The target is a NUDIX hydrolase from Pleomorphochaeta sp.

Target sequence: MKDCKGAAILIYKRKNDEIEVLLGKRKYFPNIGFWGIPGGKMEDKDNNNFEQTAKRECFEETGIEINNNLILLDEIRDNKFIWNTYVAQVDENTTNIFKEEVLESAWFNVKSLPSPLVDLLEDQIIRAKSIILNK

Starting nanobody binder, numbered sequentially along the chain: QVQLVESGGGLVQAGGSLRLSCAASGFSISSFASAWYRQAPGKEREWVAAINASSGSTRYADSVKGRFTISRDNAKNTVYLQMNSLKPEDTAVYYCNVVRSVGTMIIDQYWGQGTQVTVSA

Co-folded model of the target and the binder:
């Protein structure tokens, strides 16, 4: 079996002591109409580096360039794939860019998330909040 | 051996109904998101309906909302498309597609061979 490698990135900012995360409403099957985060399959140009995959997908999907090191939130794997999810902070003045890959995107307060979310994302955001608040 | 087989197509008069089935063998559909696509002569294949793998939440193309219903029976390993109030514009080959993914990454994907639906005026 081929191993598929990929990464996603939960982008957050702080605004008046509140945490907001960037979510995009997926346009294509299998997650049409579900809110998710930037991510995708590792490509050769990522040099087998999951953080580079996450940063590249973030830029491609949102236009946001992440230049700092990422915090690993979790790794999900089975015998066919490895999927790493990272957390990264951006400036409070950062704006999202709407891309053709999503129906819409917006910043959401972690206390008021939209519905429905892609699988696992609600739990991931709860855990990311703990990490963010302990920095 | 993995297989998806569509059935239930045929000729029907406008205003009629058909139920398409997509039976899977060689794997369990319970971990897959499922979709129906269609392709009319001279047109690109277009998405019609989808059902989410875990939640069972459904989505529909605007052209079929209120008329078509996608459903899944995990015990029969089968996905269905109930088509009501059919129009001549619904005439197409209908294809079943199933995808297992993590995030935006596709891990497994299978297509059926298609079943013809013809709606006469």
């Amino acid at each position: 079996m081929k191993d598929c490698k990929g990464a996603a990135i939960l982008i957050y900012k702080r605004k008046n002591d509140e945490i907001e995360v960037l979510l995009g409403k997926r346009k294509y099957f299998p997650n049409i109409g579900f809110w998710g985060i930037p991510g995708g399959k590792m490509e050769d140009k990522d040099n087998n580096n999951f953080e580079q995959t996450a940063k590249r997908e973030c830029f491609e999907e949102t236009g946001i360039e992440i230049n700092n090191n990422l915090i690993l939130l979790d790794e999900i794997r089975d015998n066919k794939f490895i999927w790493n999810t990272y957390v990264a902070q951006v400036d409070e003045n950062t704006t999202n860019i709407f891309k053709e890959e999503v129906l819409e995107s917006a910043w959401f307060n972690v206390k008021s998330l939209p519905s429905p979310l892609v699988d696992l994302l609600e739990d991931q955001i709860i855990r990311a909040k703990s990490i963010i608040l302990n920095k | 051996q993995v297989q998806l087989v569509e059935s239930g197509g045929g000729l029907v008069q406008a205003g009629g109904s058909l139920r398409l089935s997509c039976a899977a063998s060689g794997f369990s559909i319970s971990s897959f998101a499922s979709a129906w696509y269609r392709q009319a002569p001279g047109k690109e294949r277009e998405w019609v309906a989808a059902i989410n793998a875990s939640s069972g939440s459904t989505r529909y193309a605007d052209s079929v909302k209120g008329r078509f219903t996608i459903s899944r029976d995990n015990a029969k390993n089968t996905v269905y498309l109930q088509m009501n109030s059919l129009k001549p514009e619904d005439t197409a080959v209908y294809y079943c597609n199933v995808v297992r993914s993590v995030g935006t990454m596709i891990i497994d994907q299978y297509w059926g061979q298609g079943t013809q639906v013809t709606v006469s005026a």

All structures and binding outcomes here are computed predictions, not laboratory measurements.

Trial 1. Mutating binder Ser34 to Arg (CDR1), Val99 to Leu and Thr104 to Ile (both CDR3) would impair recognition relative to the starting design, our reference. True?

Prediction: True, severely. Ile104 touches target Gly40 but cannot repeat threonine's hydrogen bond to the Gly39 backbone. Arg34 finds no steady partner, while binder Ala33, Ala35 and Leu99 lose target Phe29. Any of these mutations could be responsible.

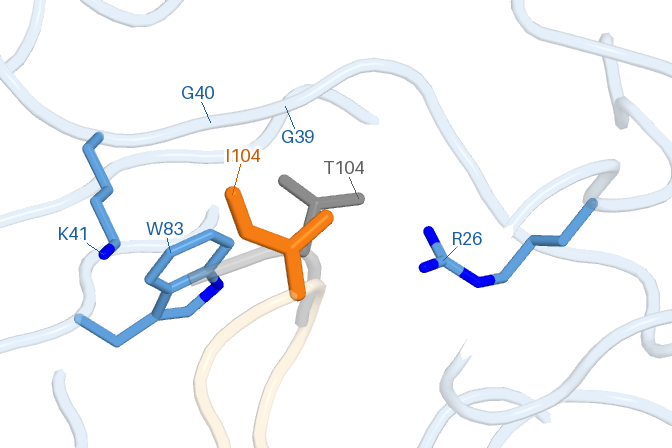
Thr104 to Ile near target Gly39 and Gly40, with the old side chain gray, the new orange and target residues blue. Only one of the repeated predictions is pictured each time, with dashes for its possible hydrogen bonds; some don't hold up in repeat predictions, and the text doesn't count them.

Trial 2. What happens to affinity when Thr104 to Asn and Ile107 to Val are introduced into CDR3?

Prediction: Affinity rises. Asn104 keeps the hydrogen bond to target Gly39, adds one to the Ile37 backbone and touches Trp83, suggesting that an amide suits this exposed backbone. The smaller Val107 retains target Phe81 but leaves Lys80. Although binder Arg100 loses its salt bridge to target Asp78, this becomes the reference.

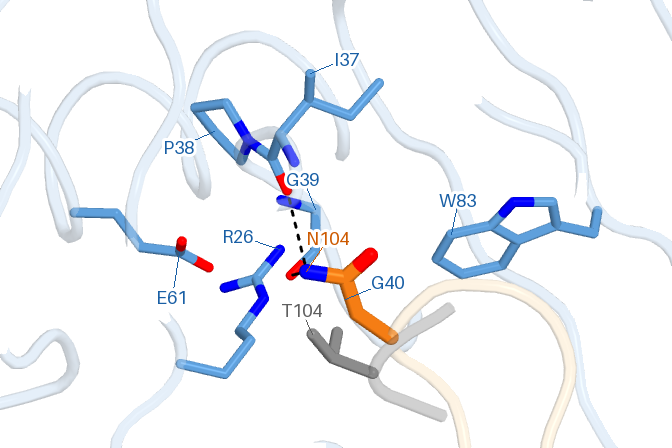
Thr104 to Asn near target Ile37, Gly39 and Trp83.

Trial 3. Would one anticipate weaker binding with Ala33 to Ser (CDR1) and Ser55 to Gly (CDR2)?

Prediction: No, comparable binding is anticipated. Serine, nearly as small as alanine, still rests against target Phe29, and Ser55 only grazed target Phe34. Binder Ser54 loses its hydrogen bond to target Asp119 without evident cost. The reference stays.

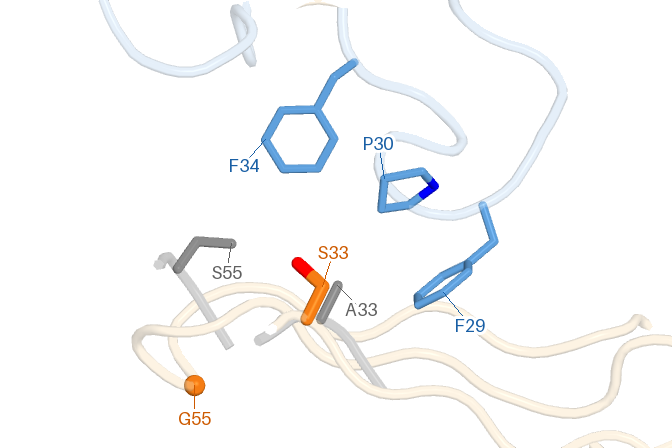
Ala33 to Ser and Ser55 to Gly near target Phe29 and Phe34.

Trial 4. Arg59 to Leu (CDR2) with Ile106 to Val (CDR3) would impair recognition. True?

Prediction: True, recognition would be impaired. Leu59 touches target Ile32 but cannot donate arginine's hydrogen bond to its backbone, and binder Asn104 loses target Ile37 and Trp83. Ile106 merely brushed target Cys4, so position 59 seems the likelier cause.

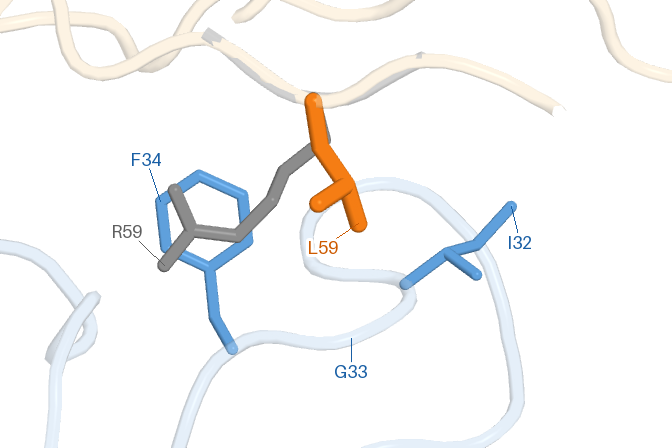
Arg59 to Leu near target Ile32, with the old binder laid onto the new pose.

Trial 5. What happens to affinity with Ser57 to Val (CDR2) and Asp108 to Glu (CDR3)?

Prediction: Affinity rises. Valine sets a hydrophobic surface against target Phe34, which serine hardly reached. Glu108 preserves the salt bridge to target Lys80, and binder Arg100 pairs with target Asp78 again. Either mutation may contribute, and both enter the reference.

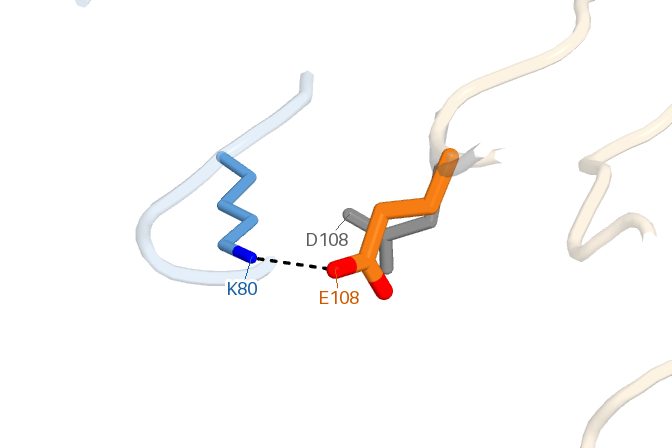
Asp108 to Glu beside target Lys80.

Trial 6. Would one anticipate weaker binding with Ala33 to Ser (CDR1), Arg59 to Lys (CDR2) and Asn104 to Asp (CDR3)?

Prediction: No, one would anticipate better binding. Asp104 trades backbone hydrogen bonds for a salt bridge with target Arg26 and a hydrogen bond to Asn31, which the backbone of binder Gly103 also engages. Lys59 shifts from target Ile32 to Gly33, and Ser33 keeps Phe29 but leaves Pro30. The charge pairing plausibly helps, though it is not isolated. All three mutations join the reference.

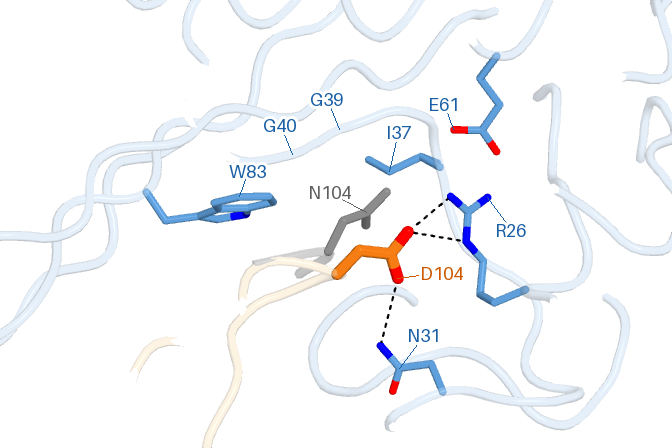
Asn104 to Asp near target Arg26 and Asn31.

Trial 7. Ser33 to Arg (CDR1) with Ser54 to Arg (CDR2) would impair recognition. True?

Prediction: True, greatly. Arg33 hydrogen-bonds to the target Pro30 backbone, and Arg54 lies against Asp119 and Leu120 without serine's hydrogen bond. Binder Ala35 and Ala50 lose target Phe29, and framework Trp47 loses target Ile32, suggesting that the added bulk unseats this loop.

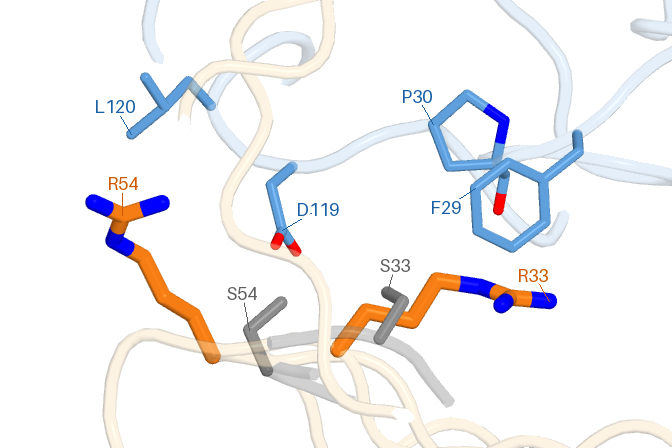
Ser33 to Arg and Ser54 to Arg near target Pro30 and Asp119.

Trial 8. What happens to affinity with Asn52 to Asp (CDR2) and Ile106 to Val (CDR3)?

Prediction: Affinity holds steady. Aspartate resembles asparagine in shape and keeps its contact with target Phe34, while residue 106 still only skims target Cys4. This supports Leu59 as the problem in trial 4. The reference stays.

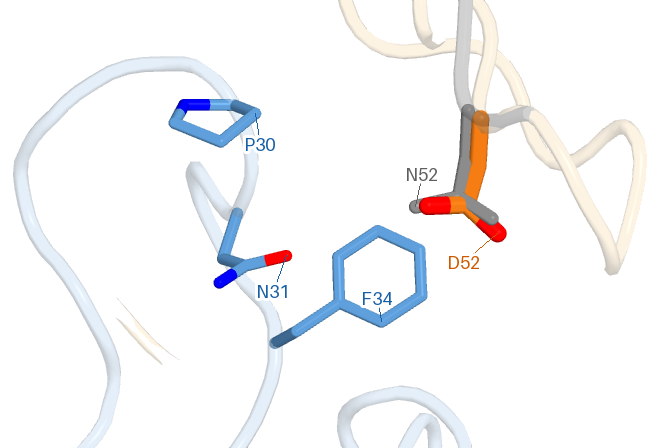
Asn52 to Asp beside target Phe34.

Trial 9. Would one anticipate weaker binding with Ser34 to Ala (CDR1), Val57 to Ser (CDR2) and Asp104 to Gly (CDR3)?

Prediction: Yes, much weaker. Glycine has no side chain to hold target Arg26 or Asn31, and binder Met105 loses target Phe81. Residue 34 remains marginal and Ser57 still meets target Phe34, so losing the aspartate probably matters most.

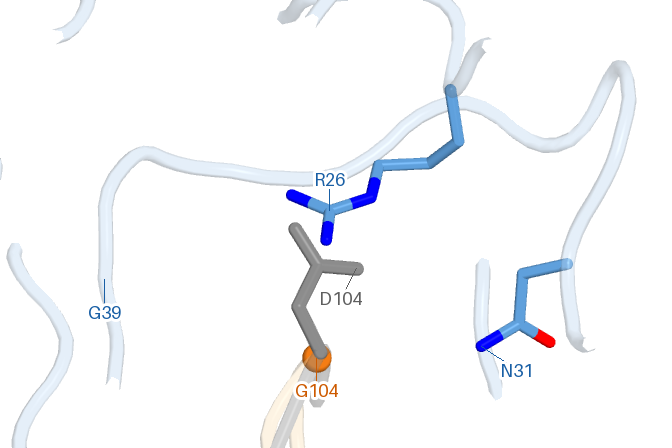
Asp104 to Gly near target Arg26 and Asn31.

Trial 10. Ser55 to Phe (CDR2) with Arg100 to Tyr and Val107 to Glu (both CDR3) would impair recognition. True?

Prediction: True, by a wide margin. Tyr100 forfeits the salt bridge to target Asp78. Glu107 still touches target Phe81 but brings negative charge close to Asp78, so repulsion likely replaces attraction. Phe55 finds no lasting contact.

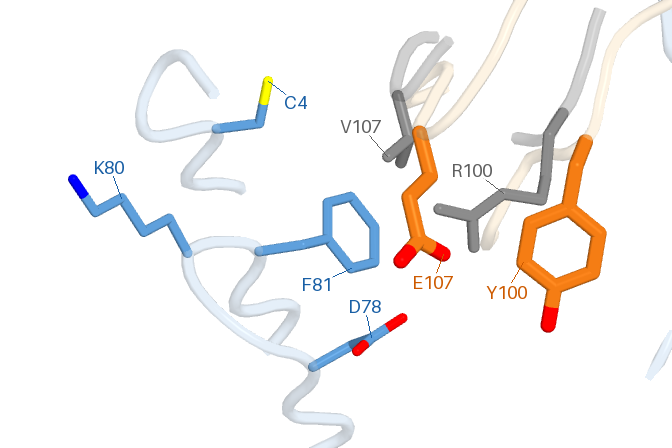
Val107 to Glu and Arg100 to Tyr near target Asp78 and Phe81.

Trial 11. What happens to affinity with Val102 to Met and Met105 to Ile in CDR3?

Prediction: Affinity falls. Met102 keeps target Phe81 and Trp83 and adds Ile76. Ile105 retains target Lys41 and Trp83 and meets Gly40, but gives up Cys4, Lys5, Gly6 and Phe81. Methionine's long, flexible chain probably fills this site better than a branched one.

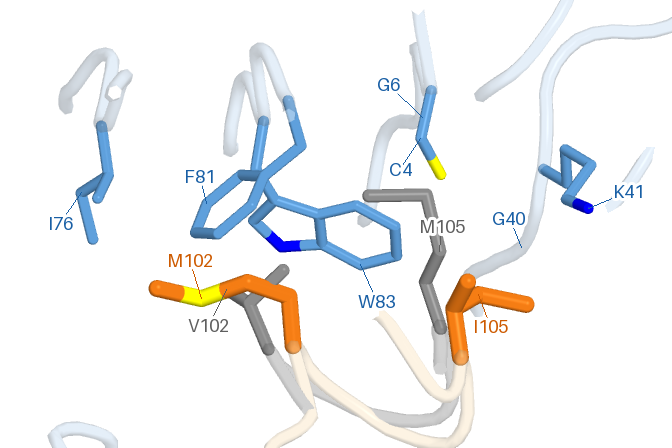
Met105 to Ile and Val102 to Met near target Cys4, Ile76, Phe81 and Trp83.

Trial 12. Would one anticipate weaker binding with Ser34 to Tyr (CDR1), Asp104 to Ser and Val107 to Thr (both CDR3)?

Prediction: Yes, far weaker. Ser104 hydrogen-bonds to the target Gly39 backbone but surrenders Arg26 and Asn31. Thr107 keeps target Phe81 without Lys80, and Tyr34 adds bulk while scarcely reaching Phe29. Binder Arg100 also loses its salt bridge, so several losses may combine.

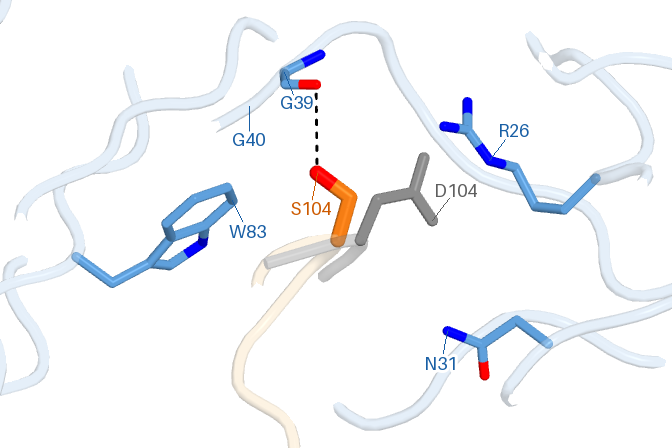
Asp104 to Ser near target Arg26, Asn31 and Gly39.

Trial 13. Asn52 to Ser (CDR2) with Asp104 to Ser (CDR3) would impair recognition. True?

Prediction: True, recognition would suffer. Ser52 maintains contact with target Phe34, while Ser104 exchanges target Arg26 and Asn31 for the Gly39 and Gly40 backbone. Neutral hydrogen bonds appear not to replace the charge pair. The milder drop suggests that Tyr34 or Thr107 added harm in trial 12.

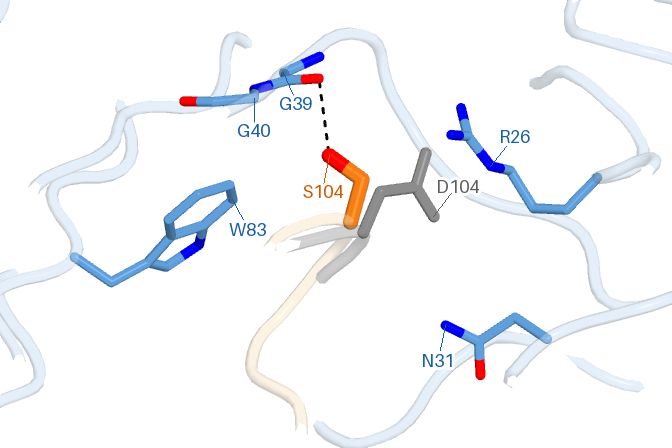
Asp104 to Ser near target Arg26, Gly39 and Gly40.

Trial 14. What happens to affinity with Ser33 to Phe (CDR1) and Ser54 to Thr (CDR2)?

Prediction: Affinity falls sharply. Thr54 preserves the hydrogen bond to target Asp119. Phe33 touches target Phe29 and Pro30, but binder Ala35 and Val99 lose Phe29, and Trp47 shifts there from target Ile32. Bulk at position 33 again seems disruptive.

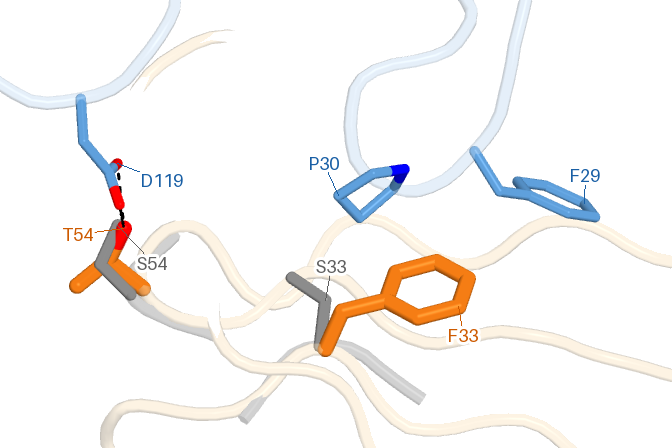
Ser33 to Phe and Ser54 to Thr near target Phe29, Pro30 and Asp119.

Trial 15. Would one anticipate weaker binding with Val99 to Trp and Val102 to Ile in CDR3?

Prediction: Yes, far weaker. Both keep their target partners: Phe29 and Pro30 for residue 99, Phe81 and Trp83 for residue 102. However, binder Ser33 and Ala35 lose Phe29, and Trp47 loses target Ile32. The large tryptophan probably crowds out its neighbours.

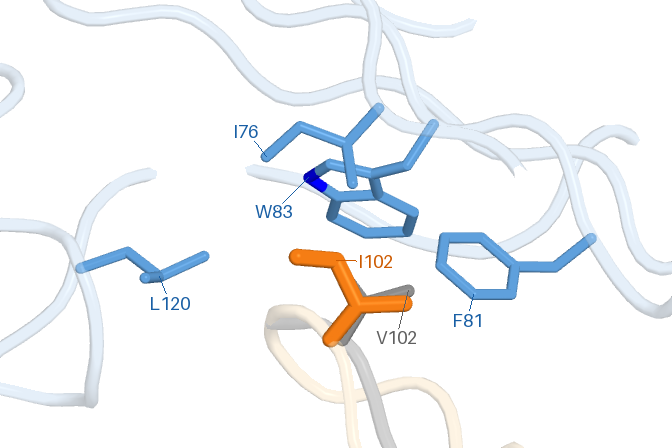
Val102 to Ile near target Phe81 and Trp83.

Trial 16. Lys59 to Thr (CDR2) with Gly103 to Leu (CDR3) would impair recognition. True?

Prediction: True, recognition would weaken. The shorter Thr59 loses target Gly33 and only grazes Ile32. Leu103 keeps the backbone hydrogen bond to target Asn31 and adds contacts with Trp83 and Val118. Lysine's reach or glycine's flexibility may be missed, but the contacts do not settle which.

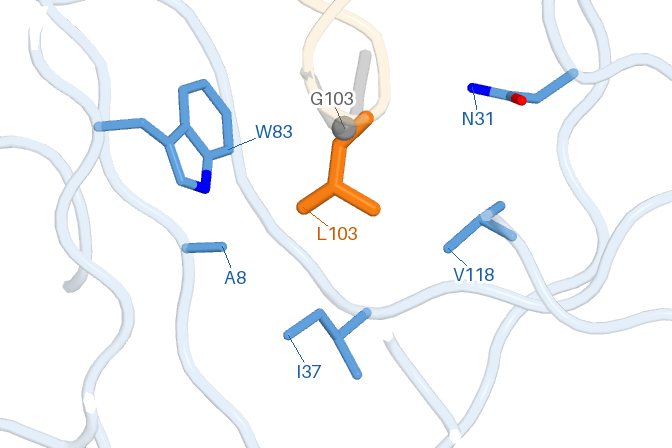
Gly103 to Leu near target Asn31, Trp83 and Val118.

Trial 17. What happens to affinity with Ser33 to Pro (CDR1) and Ser54 to Gly (CDR2)?

Prediction: Affinity falls. Pro33 keeps target Phe29 and adds Pro30, while Gly54 loses the hydrogen bond to target Asp119. That bond vanished harmlessly in trial 3, so proline's rigid backbone may share the blame.

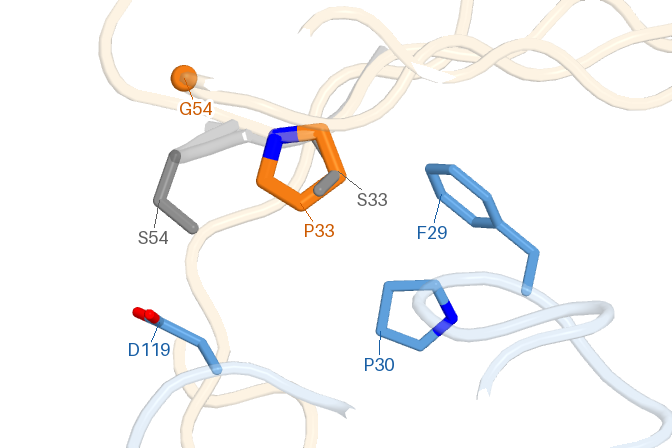
Ser33 to Pro and Ser54 to Gly near target Phe29, Pro30 and Asp119.

The best design is the reference from trial 6, predicted to bind far better than the start, with a confidently modelled interface. It carries Ala33 to Ser, Ser57 to Val, Arg59 to Lys, Thr104 to Asp, Ile107 to Val and Asp108 to Glu.

Final sequence: QVQLVESGGGLVQAGGSLRLSCAASGFSISSFSSAWYRQAPGKEREWVAAINASSGVTKYADSVKGRFTISRDNAKNTVYLQMNSLKPEDTAVYYCNVVRSVGDMIVEQYWGQGTQVTVSA

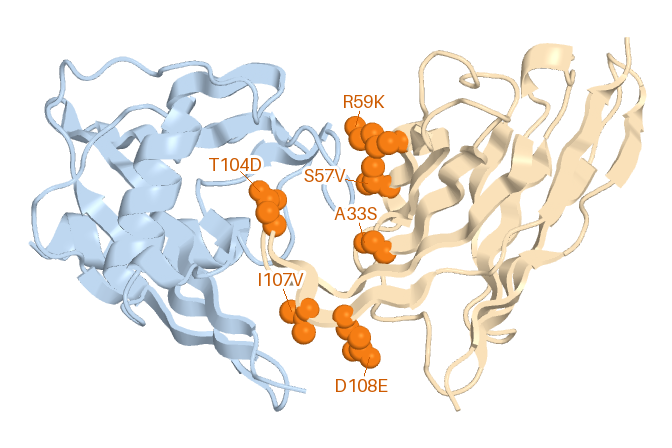
The final complex, with the target pale blue, the binder pale orange and side chains that differ from the start as orange spheres.

The predictions favor compact side chains at binder positions 33, 35, 50 and 99 around target Phe29, with Trp47 against target Ile32. In CDR2, they favor valine at 57 against target Phe34, a long basic residue at 59 and perhaps a small hydroxyl at 54 for target Asp119.

In CDR3, they favor aspartate at 104 for target Arg26 and Asn31, arginine at 100 for target Asp78, and an acidic residue at 108 beside target Lys80. Val102, Met105 and Val107 supply hydrophobic cover for target Phe81, with the first two also reaching Trp83.

They disfavor bulk at binder positions 33 and 99, branching at 105, removing the charge at 104 and placing an acid near target Asp78. Because these mutations were tried in combination, each preference remains an inference.